Q: An arginine sits on a proline-rich loop of this target, a bacterial pseudouridine synthase. How does the 91-residue minibinder meet it?

Target: MEILFEDDDLVAVDKPAGIPVIPGRNGGESLRDRLEAERGAKIWVVHRLDAGTSGALVFAKNAAAHRALSLAFEGREVEKRYLAIVEGEPAGDELRIDVPLHAARKGRMRPARPDEADAKPSVTDVRVLERLGSFSLVEARPLTGRQHQIRVHLKSIGHSLAVDPAYGSRERLELPGAKLERTPLHAARLSLPHPKGGRRLVVEAPLATDLTTFLDALRKPE

Starting binder: MSEEELEDLVYQGIVLLHQFFKAVESGLSAEAAAAKVRRLFGSSGAMPYFEELLAEFVEATREVVTPERAEELALQQFDKLEEWAERMRRR

Modelled complex:
Amino acid sequence: MEILFEDDDLVAVDKPAGIPVIPGRNGGESLRDRLEAERGAKIWVVHRLDAGTSGALVFAKNAAAHRALSLAFEGREVEKRYLAIVEGEPAGDELRIDVPLHAARKGRMRPARPDEADAKPSVTDVRVLERLGSFSLVEARPLTGRQHQIRVHLKSIGHSLAVDPAYGSRERLELPGAKLERTPLHAARLSLPHPKGGRRLVVEAPLATDLTTFLDALRKPE
Amino acid sequence: MSEEELEDLVYQGIVLLHQFFKAVESGLSAEAAAAKVRRLFGSSGAMPYFEELLAEFVEATREVVTPERAEELALQQFDKLEEWAERMRRR
């Protein structure tokens, strides 16, 4: 497990794609369980990434840090930046997707109807970093933290992730010399108040190798 | 059209509805709201399906004066979207 930052109060890791943060309904190893086993000590979950998502993830190492970090995530004091590879080319350079989300079947999410009482406010800012023809690289900044928010928001404007088994048009994608076998969504940067004293801590995870390889393939002519 | 493709279009129509009427509520003209929504979809293949719907939104909101009226119009336009979806399912 690659450690991005660690002190007495928290540990930040670069989460690989393909493992859930907490155990699923049918069991199996989670990232939390793996870290606890490796360290011989309890850690606390303060936020999650989807199983297919890679990148920066923070755990608390004690109860006081757990409480402080949980409040920071709930109070929207945490700034999140994701990198994503989406289908097509959004027209504007900067977009705000401000659409409430509602639970759907089988653990999925969907846009809420205008009259739905249980709709959860959901806002994602998107900036197009590079237009690559059939695909684009974007930065996504969720201002809220709803389940599958970025994935559903991107799908709902017709620019889904290039691969997404639940919300996209394909479960894998292959180019000469490159392939994607998971959601190309990466938590590249977190900025959060440290649980002691409140100094801003910035955690950065380099773009996952499968994503850089795929982007390099898209950039090559012919 | 498959049932899945139709469901995706319905959800995208709901997003178009939310984004358009939020823009009108914030003070944009109907035409400016339509332009903003088109930018969300960009090169998406879904936009041709919604051009007629968007034109109806523009006509319906030329004289919107209150947020309550905008919400009422959004519900009316949502009903039309659902009716459209039902017709497509029966084919």

A: That is the target's R113, touched by the binder's I14 and F78. Binder helix 1 also lies across target V99, P111 and S156, while helix 2 and the following loop reach target L95, I157 and H159. All structures here, and every gain, loss or tie, are computed rather than measured.

Q: The first design makes the binder mutations A34->Q in helix 2 and A74->V in helix 4. Neither alanine has a steady target contact. What happens?

A: It ranks higher and becomes the working design. V74 rests against target P114, which binder L75 gives up, and binder R39 reaches target G92. Q34 finds no lasting partner. Covering the proline may help, but the two mutations are not separated.

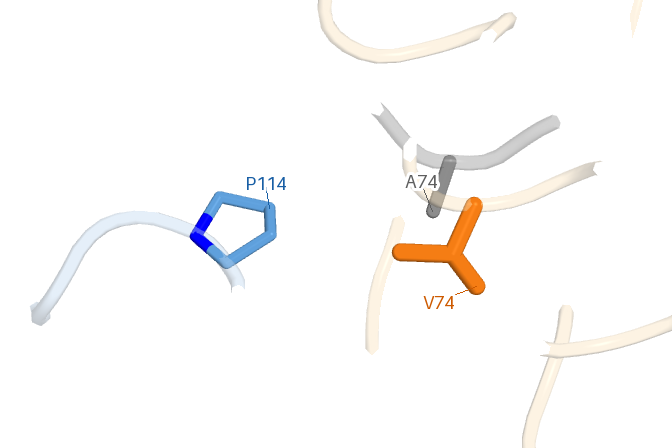
A74->V beside target P114, with the old side chain gray, the new one orange and target residues blue. The close-ups each come from a single predicted structure, whose polar contacts are dashed; only those that persist from model to model count as bonds in the text.

Q: What about L40->E in helix 2, where the leucine lies against target L95?

A: This design ranks far higher, so E40 is carried forward. Its backbone hydrogen-bonds to that of target G92. Binder F41 takes over the contact with L95, and binder S43 bonds to the backbone of target A91, while earlier backbone bonds to target E89 and H159 go. A polar residue here may let the whole segment settle more favorably.

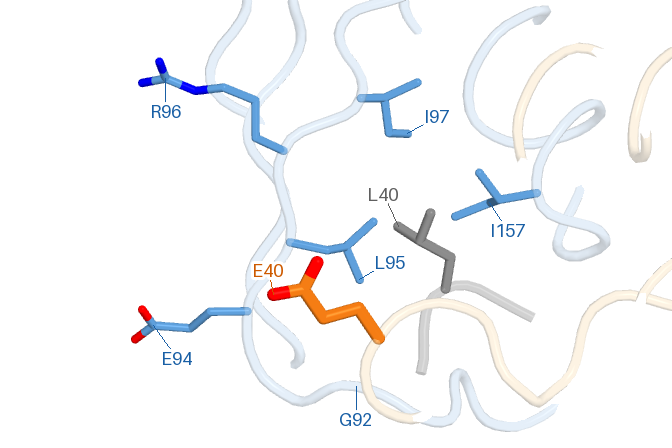
L40->E among target G92, E94, L95 and I157.

Q: Now Y11->Q with F41->W. Y11, in helix 1, touches target R110 and P111, and F41 touches target L95 and I157.

A: The pair ranks far lower, and the binder docks differently. Q11 hydrogen-bonds to target S70, and W41 has no stable partner. Disturbing two aromatic contacts at once probably undermines the earlier arrangement.

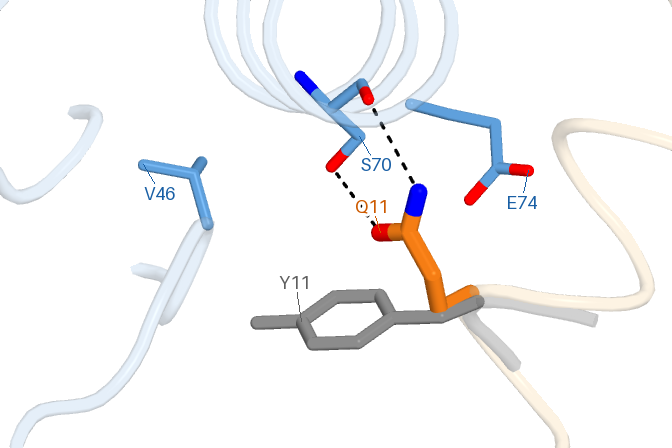
Y11->Q near target V46, S70 and E74, with the old binder laid onto the new pose.

Q: And H18->F? This helix 1 histidine meets target V99, P100 and P114, and hydrogen-bonds to the backbone of target A112.

A: It ranks far lower. F18 keeps V99 and P100 but loses P114 and the hydrogen bond, and a salt bridge from binder D79 to target R113 disappears. Phenylalanine has no ring nitrogen, which suggests that this spot needs hydrogen bonding as well as a flat ring.

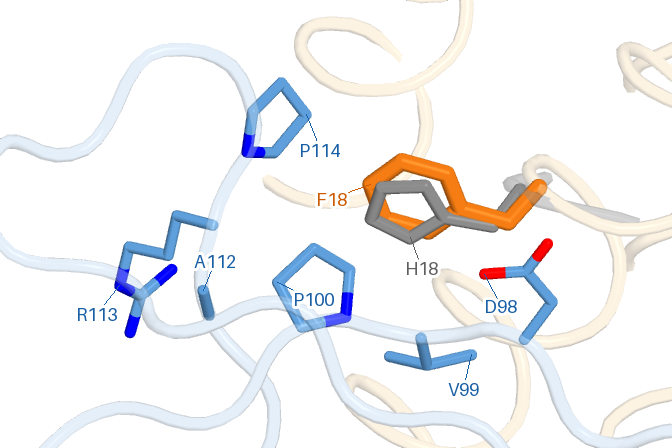
H18->F beside target V99, P100, A112 and P114.

Q: Suppose Y11->Q comes with D79->Y in helix 4, replacing the ring on target R110 and P111 and the acid paired with target R113.

A: That ranks far lower than the working design, with no reliable placement of the binder. Losing ring packing and a charge pair together could explain it, though the blame cannot be divided.

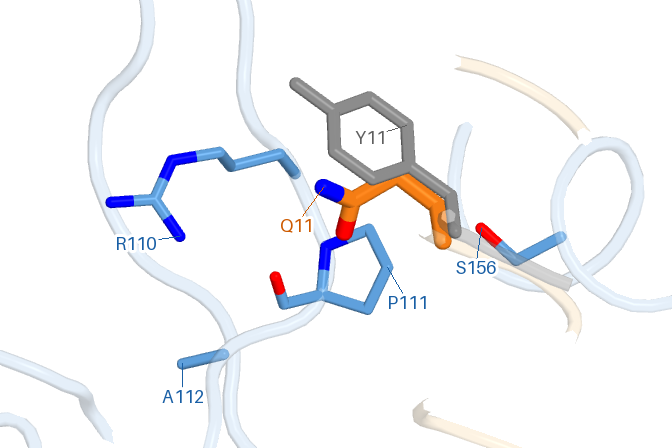
Y11->Q near target R110 and P111, with the variant laid onto the earlier design's pose.

Q: How about Q12->M, Q19->N and L75->F? Q12 touches target S156, Q19 bonds to the backbone of target R96, and L75 touches target D115.

A: The design ranks far lower, and its docking is too uncertain to read contacts from. Asparagine may be too short to reach the target strand, but either of the other mutations could be responsible.

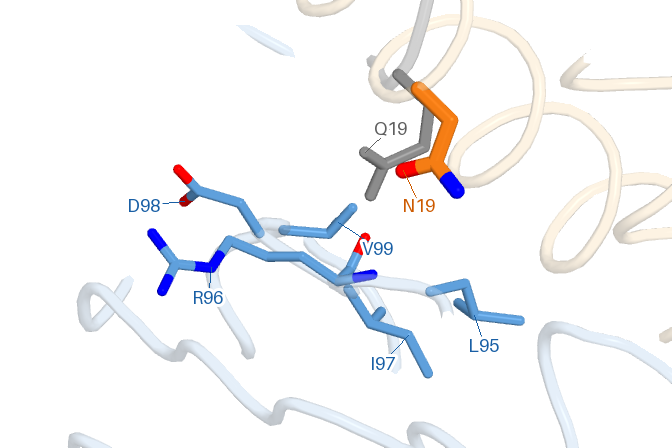
Q19->N along the target strand from L95 to V99.

Q: What does Y11->D do alone, in place of the ring against target R110 and P111?

A: It ranks lower. D11 keeps P111 and forms a salt bridge with target R113, which binder I14 also touches. However, binder F78 and D79 lose R113, and binder H18 loses target P100. The new acid may draw the arginine away from helix 4 while covering less surface than tyrosine.

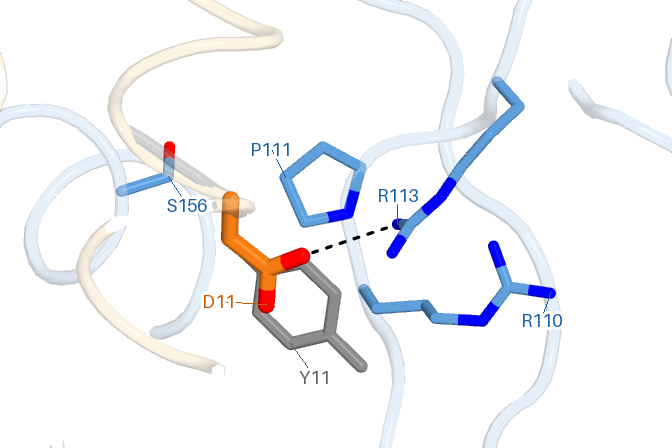
Y11->D with target R110, P111, R113 and S156.

Q: In the binder loop after helix 2, S43 hydrogen-bonds to target H159 and the backbone of target A91. What follows from S43->G?

A: A far lower rank. G43 only grazes target A91, I157 and H159, and binder E40 loses its backbone bond to target G92. The serine hydroxyl probably pins this loop, whereas glycine offers no side chain and adds flexibility.

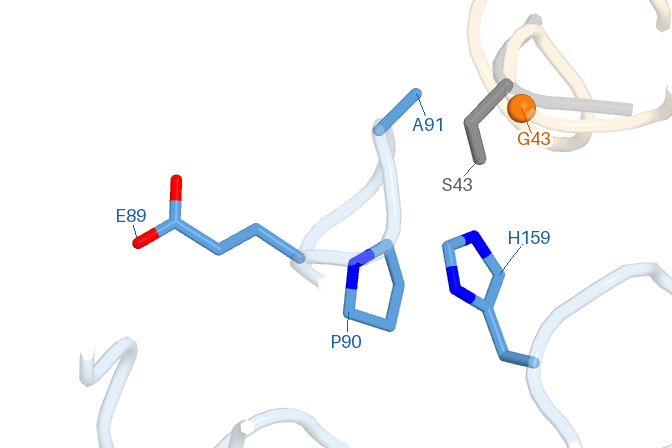
S43->G beside target E89, P90, A91 and H159.

Q: In the same loop, take G42->V with S43->K. G42 just brushes target A91, and S43 makes those hydrogen bonds.

A: This ranks far lower too. The binder shifts to another position, where neither new residue holds on to the target. The loop may lack room for larger side chains, and it also loses the hydroxyl.

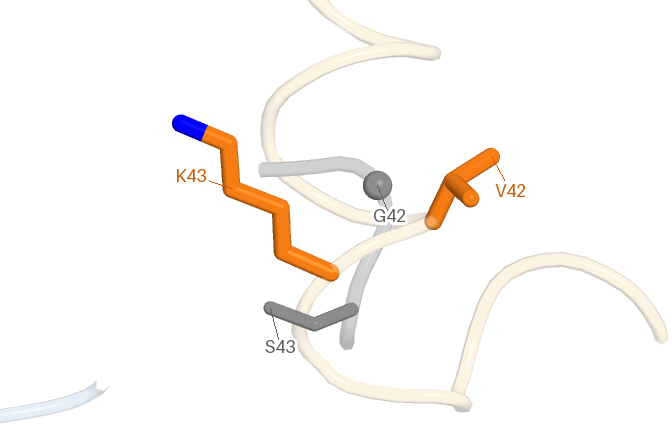
S43->K and G42->V, with the old binder laid onto the new pose and no target residue close enough to draw.

Q: What of E7->W with H18->D? E7, in helix 1, forms a salt bridge with target R105, and H18 sits among target V99, P100, A112 and P114.

A: Together they rank far lower, and no dependable complex emerges. One mutation removes a charge pair and the other puts an acid against a largely nonpolar patch, so either could be costly.

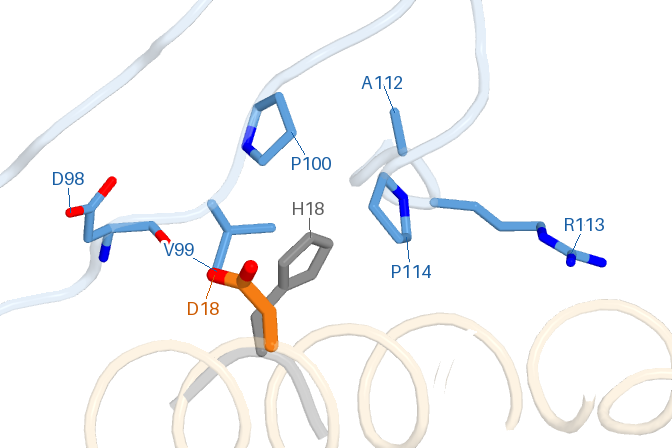
H18->D near target V99, P100, A112 and P114, with the variant laid onto the earlier design's pose.

Q: E40->D shortens the residue whose backbone bonds to target G92. Does that matter?

A: The rank is about level, and the working design keeps E40. D40 makes the same bond, as might be expected of a contact that does not use the side chain.

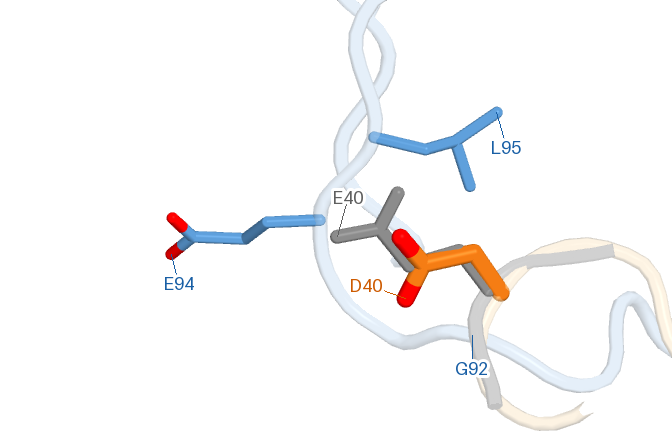
E40->D beside target G92, E94 and L95.

Q: Consider E7->G with F41->I. E7 pairs with target R105, and F41 lies against target L95 and I157.

A: The result ranks far lower, with the binder's position unresolved. Glycine removes the charge and can weaken a helix, while isoleucine may not fill the ring's space. Neither effect is isolated.

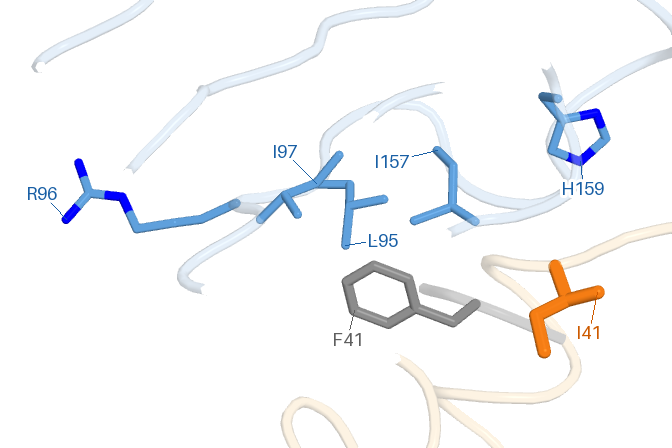
F41->I among target L95, I97, I157 and H159.

Q: And D8->T, V15->L and R39->H? D8 forms a salt bridge with target K155, V15 nestles against target V99, P111 and S156, and R39 skims target A91 and G92.

A: This design ranks far lower and gives no trustworthy docking. Leucine might crowd the middle of the interface, and threonine cannot replace the negative charge, but these remain guesses.

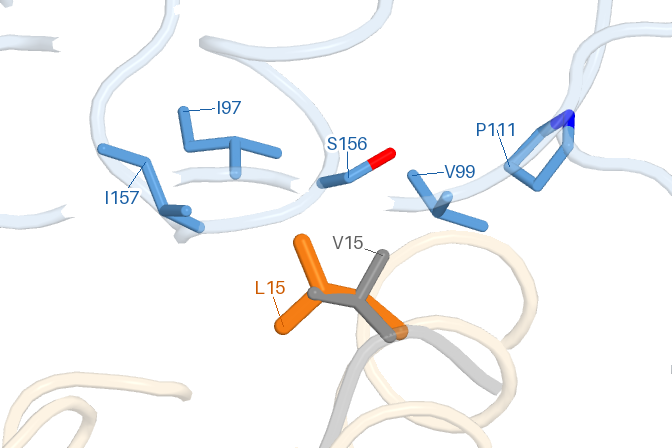
V15->L among target V99, P111, S156 and I157.

Q: What if Q12->Y joins G42->M? Q12 rests on target S156, and G42 has only a glancing contact with target A91.

A: It ranks far lower, again without a well-defined complex. Both mutations add bulk, so crowding at either position is plausible.

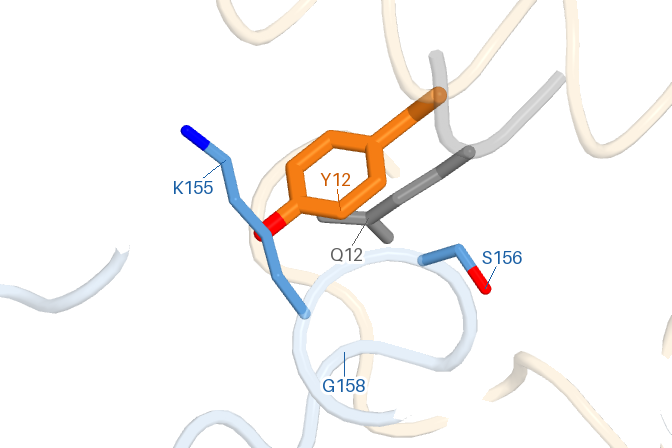
Q12->Y beside target K155, S156 and G158.

Q: Another design combines H18->A, S44->V and D79->W. H18 has its packing and its bond to target A112, loop residue S44 hardly meets target I157, and D79 pairs with target R113.

A: The combination ranks far lower. V44 does settle against I157, but A18 only brushes target D98 and V99, W79 has no steady partner, and binder Q19 loses its bond to target R96. The added nonpolar contact apparently cannot offset those losses.

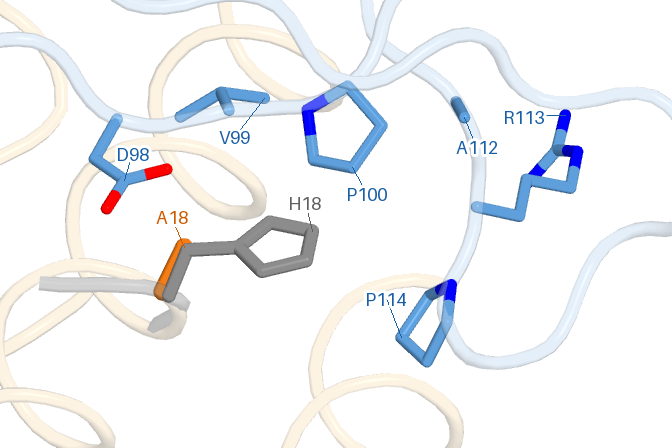
H18->A with target D98, V99, P100 and A112.

Q: How do Q12->H and D79->E fare, given that Q12 touches target S156 and D79 pairs with target R113?

A: They rank far lower, and the binder has no convincing placement. Glutamate keeps the charge, so the trouble may be its extra length, the histidine's shape, or both.

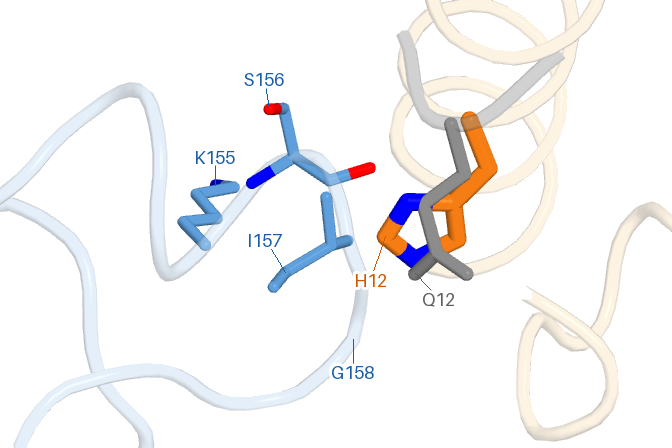
Q12->H beside target K155, S156, I157 and G158.

Q: What about K22->Y, T66->P and V74->K? K22, in helix 1, forms a salt bridge with target D98. In the working design, neither loop residue T66 nor V74 holds a steady target contact.

A: This ranks higher, and all three mutations are kept. Y22 only grazes D98, P66 has no lasting contact, and K74 lies against target P114. Lysine's long carbon chain may cover that proline, and P66 may stiffen its loop, but the contacts do not clearly explain the gain.

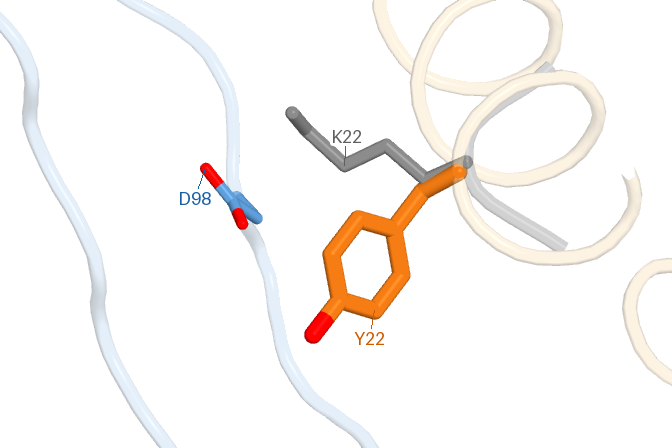
K22->Y beside target D98.

Q: Which design is best overall?

A: That one, carrying K22->Y, A34->Q, L40->E, T66->P and A74->K relative to the start. It ranks far higher than the starting binder, and its interface is predicted with confidence.

Final binder: MSEEELEDLVYQGIVLLHQFFYAVESGLSAEAAQAKVRREFGSSGAMPYFEELLAEFVEATREVVPPERAEELKLQQFDKLEEWAERMRRR

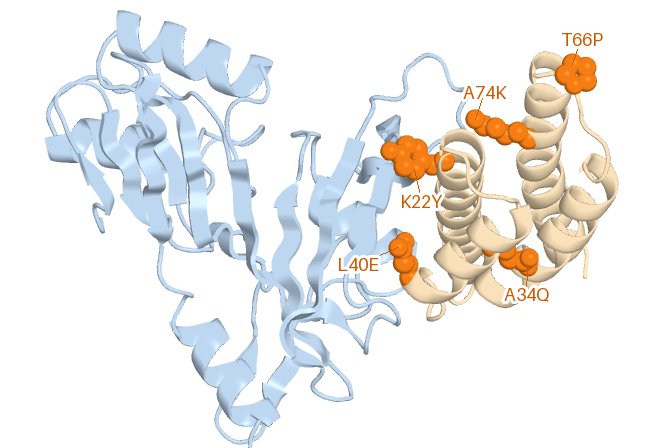
The whole final complex, with the target pale blue, the binder pale orange and side chains that differ from the start as orange spheres.

Q: So what does this target want from a binder?

A: Single mutations give the clearest guidance. The predictions favor histidine at binder position 18, packing on target V99, P100 and P114 while bonding to A112, and serine at 43, bonding to target A91 and H159. They prefer tyrosine to aspartate at 11, and either acid to leucine at 40, where the backbone meets target G92.

Combined mutations give weaker support for keeping binder F41 against target L95 and I157, compact V15 against target V99, glutamines at 12 and 19, and glycine at 42. The same holds for the binder acids E7, D8 and D79, which face target R105, K155 and R113. In the final design, binder F78 and E82 also engage that arginine, while the salt bridge to target D98 appears dispensable.

The predictions argue against removing the hydrogen-bonding side chains at 18 and 43, enlarging the loop residues at 42 and 43, or adding an acid at 11 that may compete with helix 4 for the target's R113.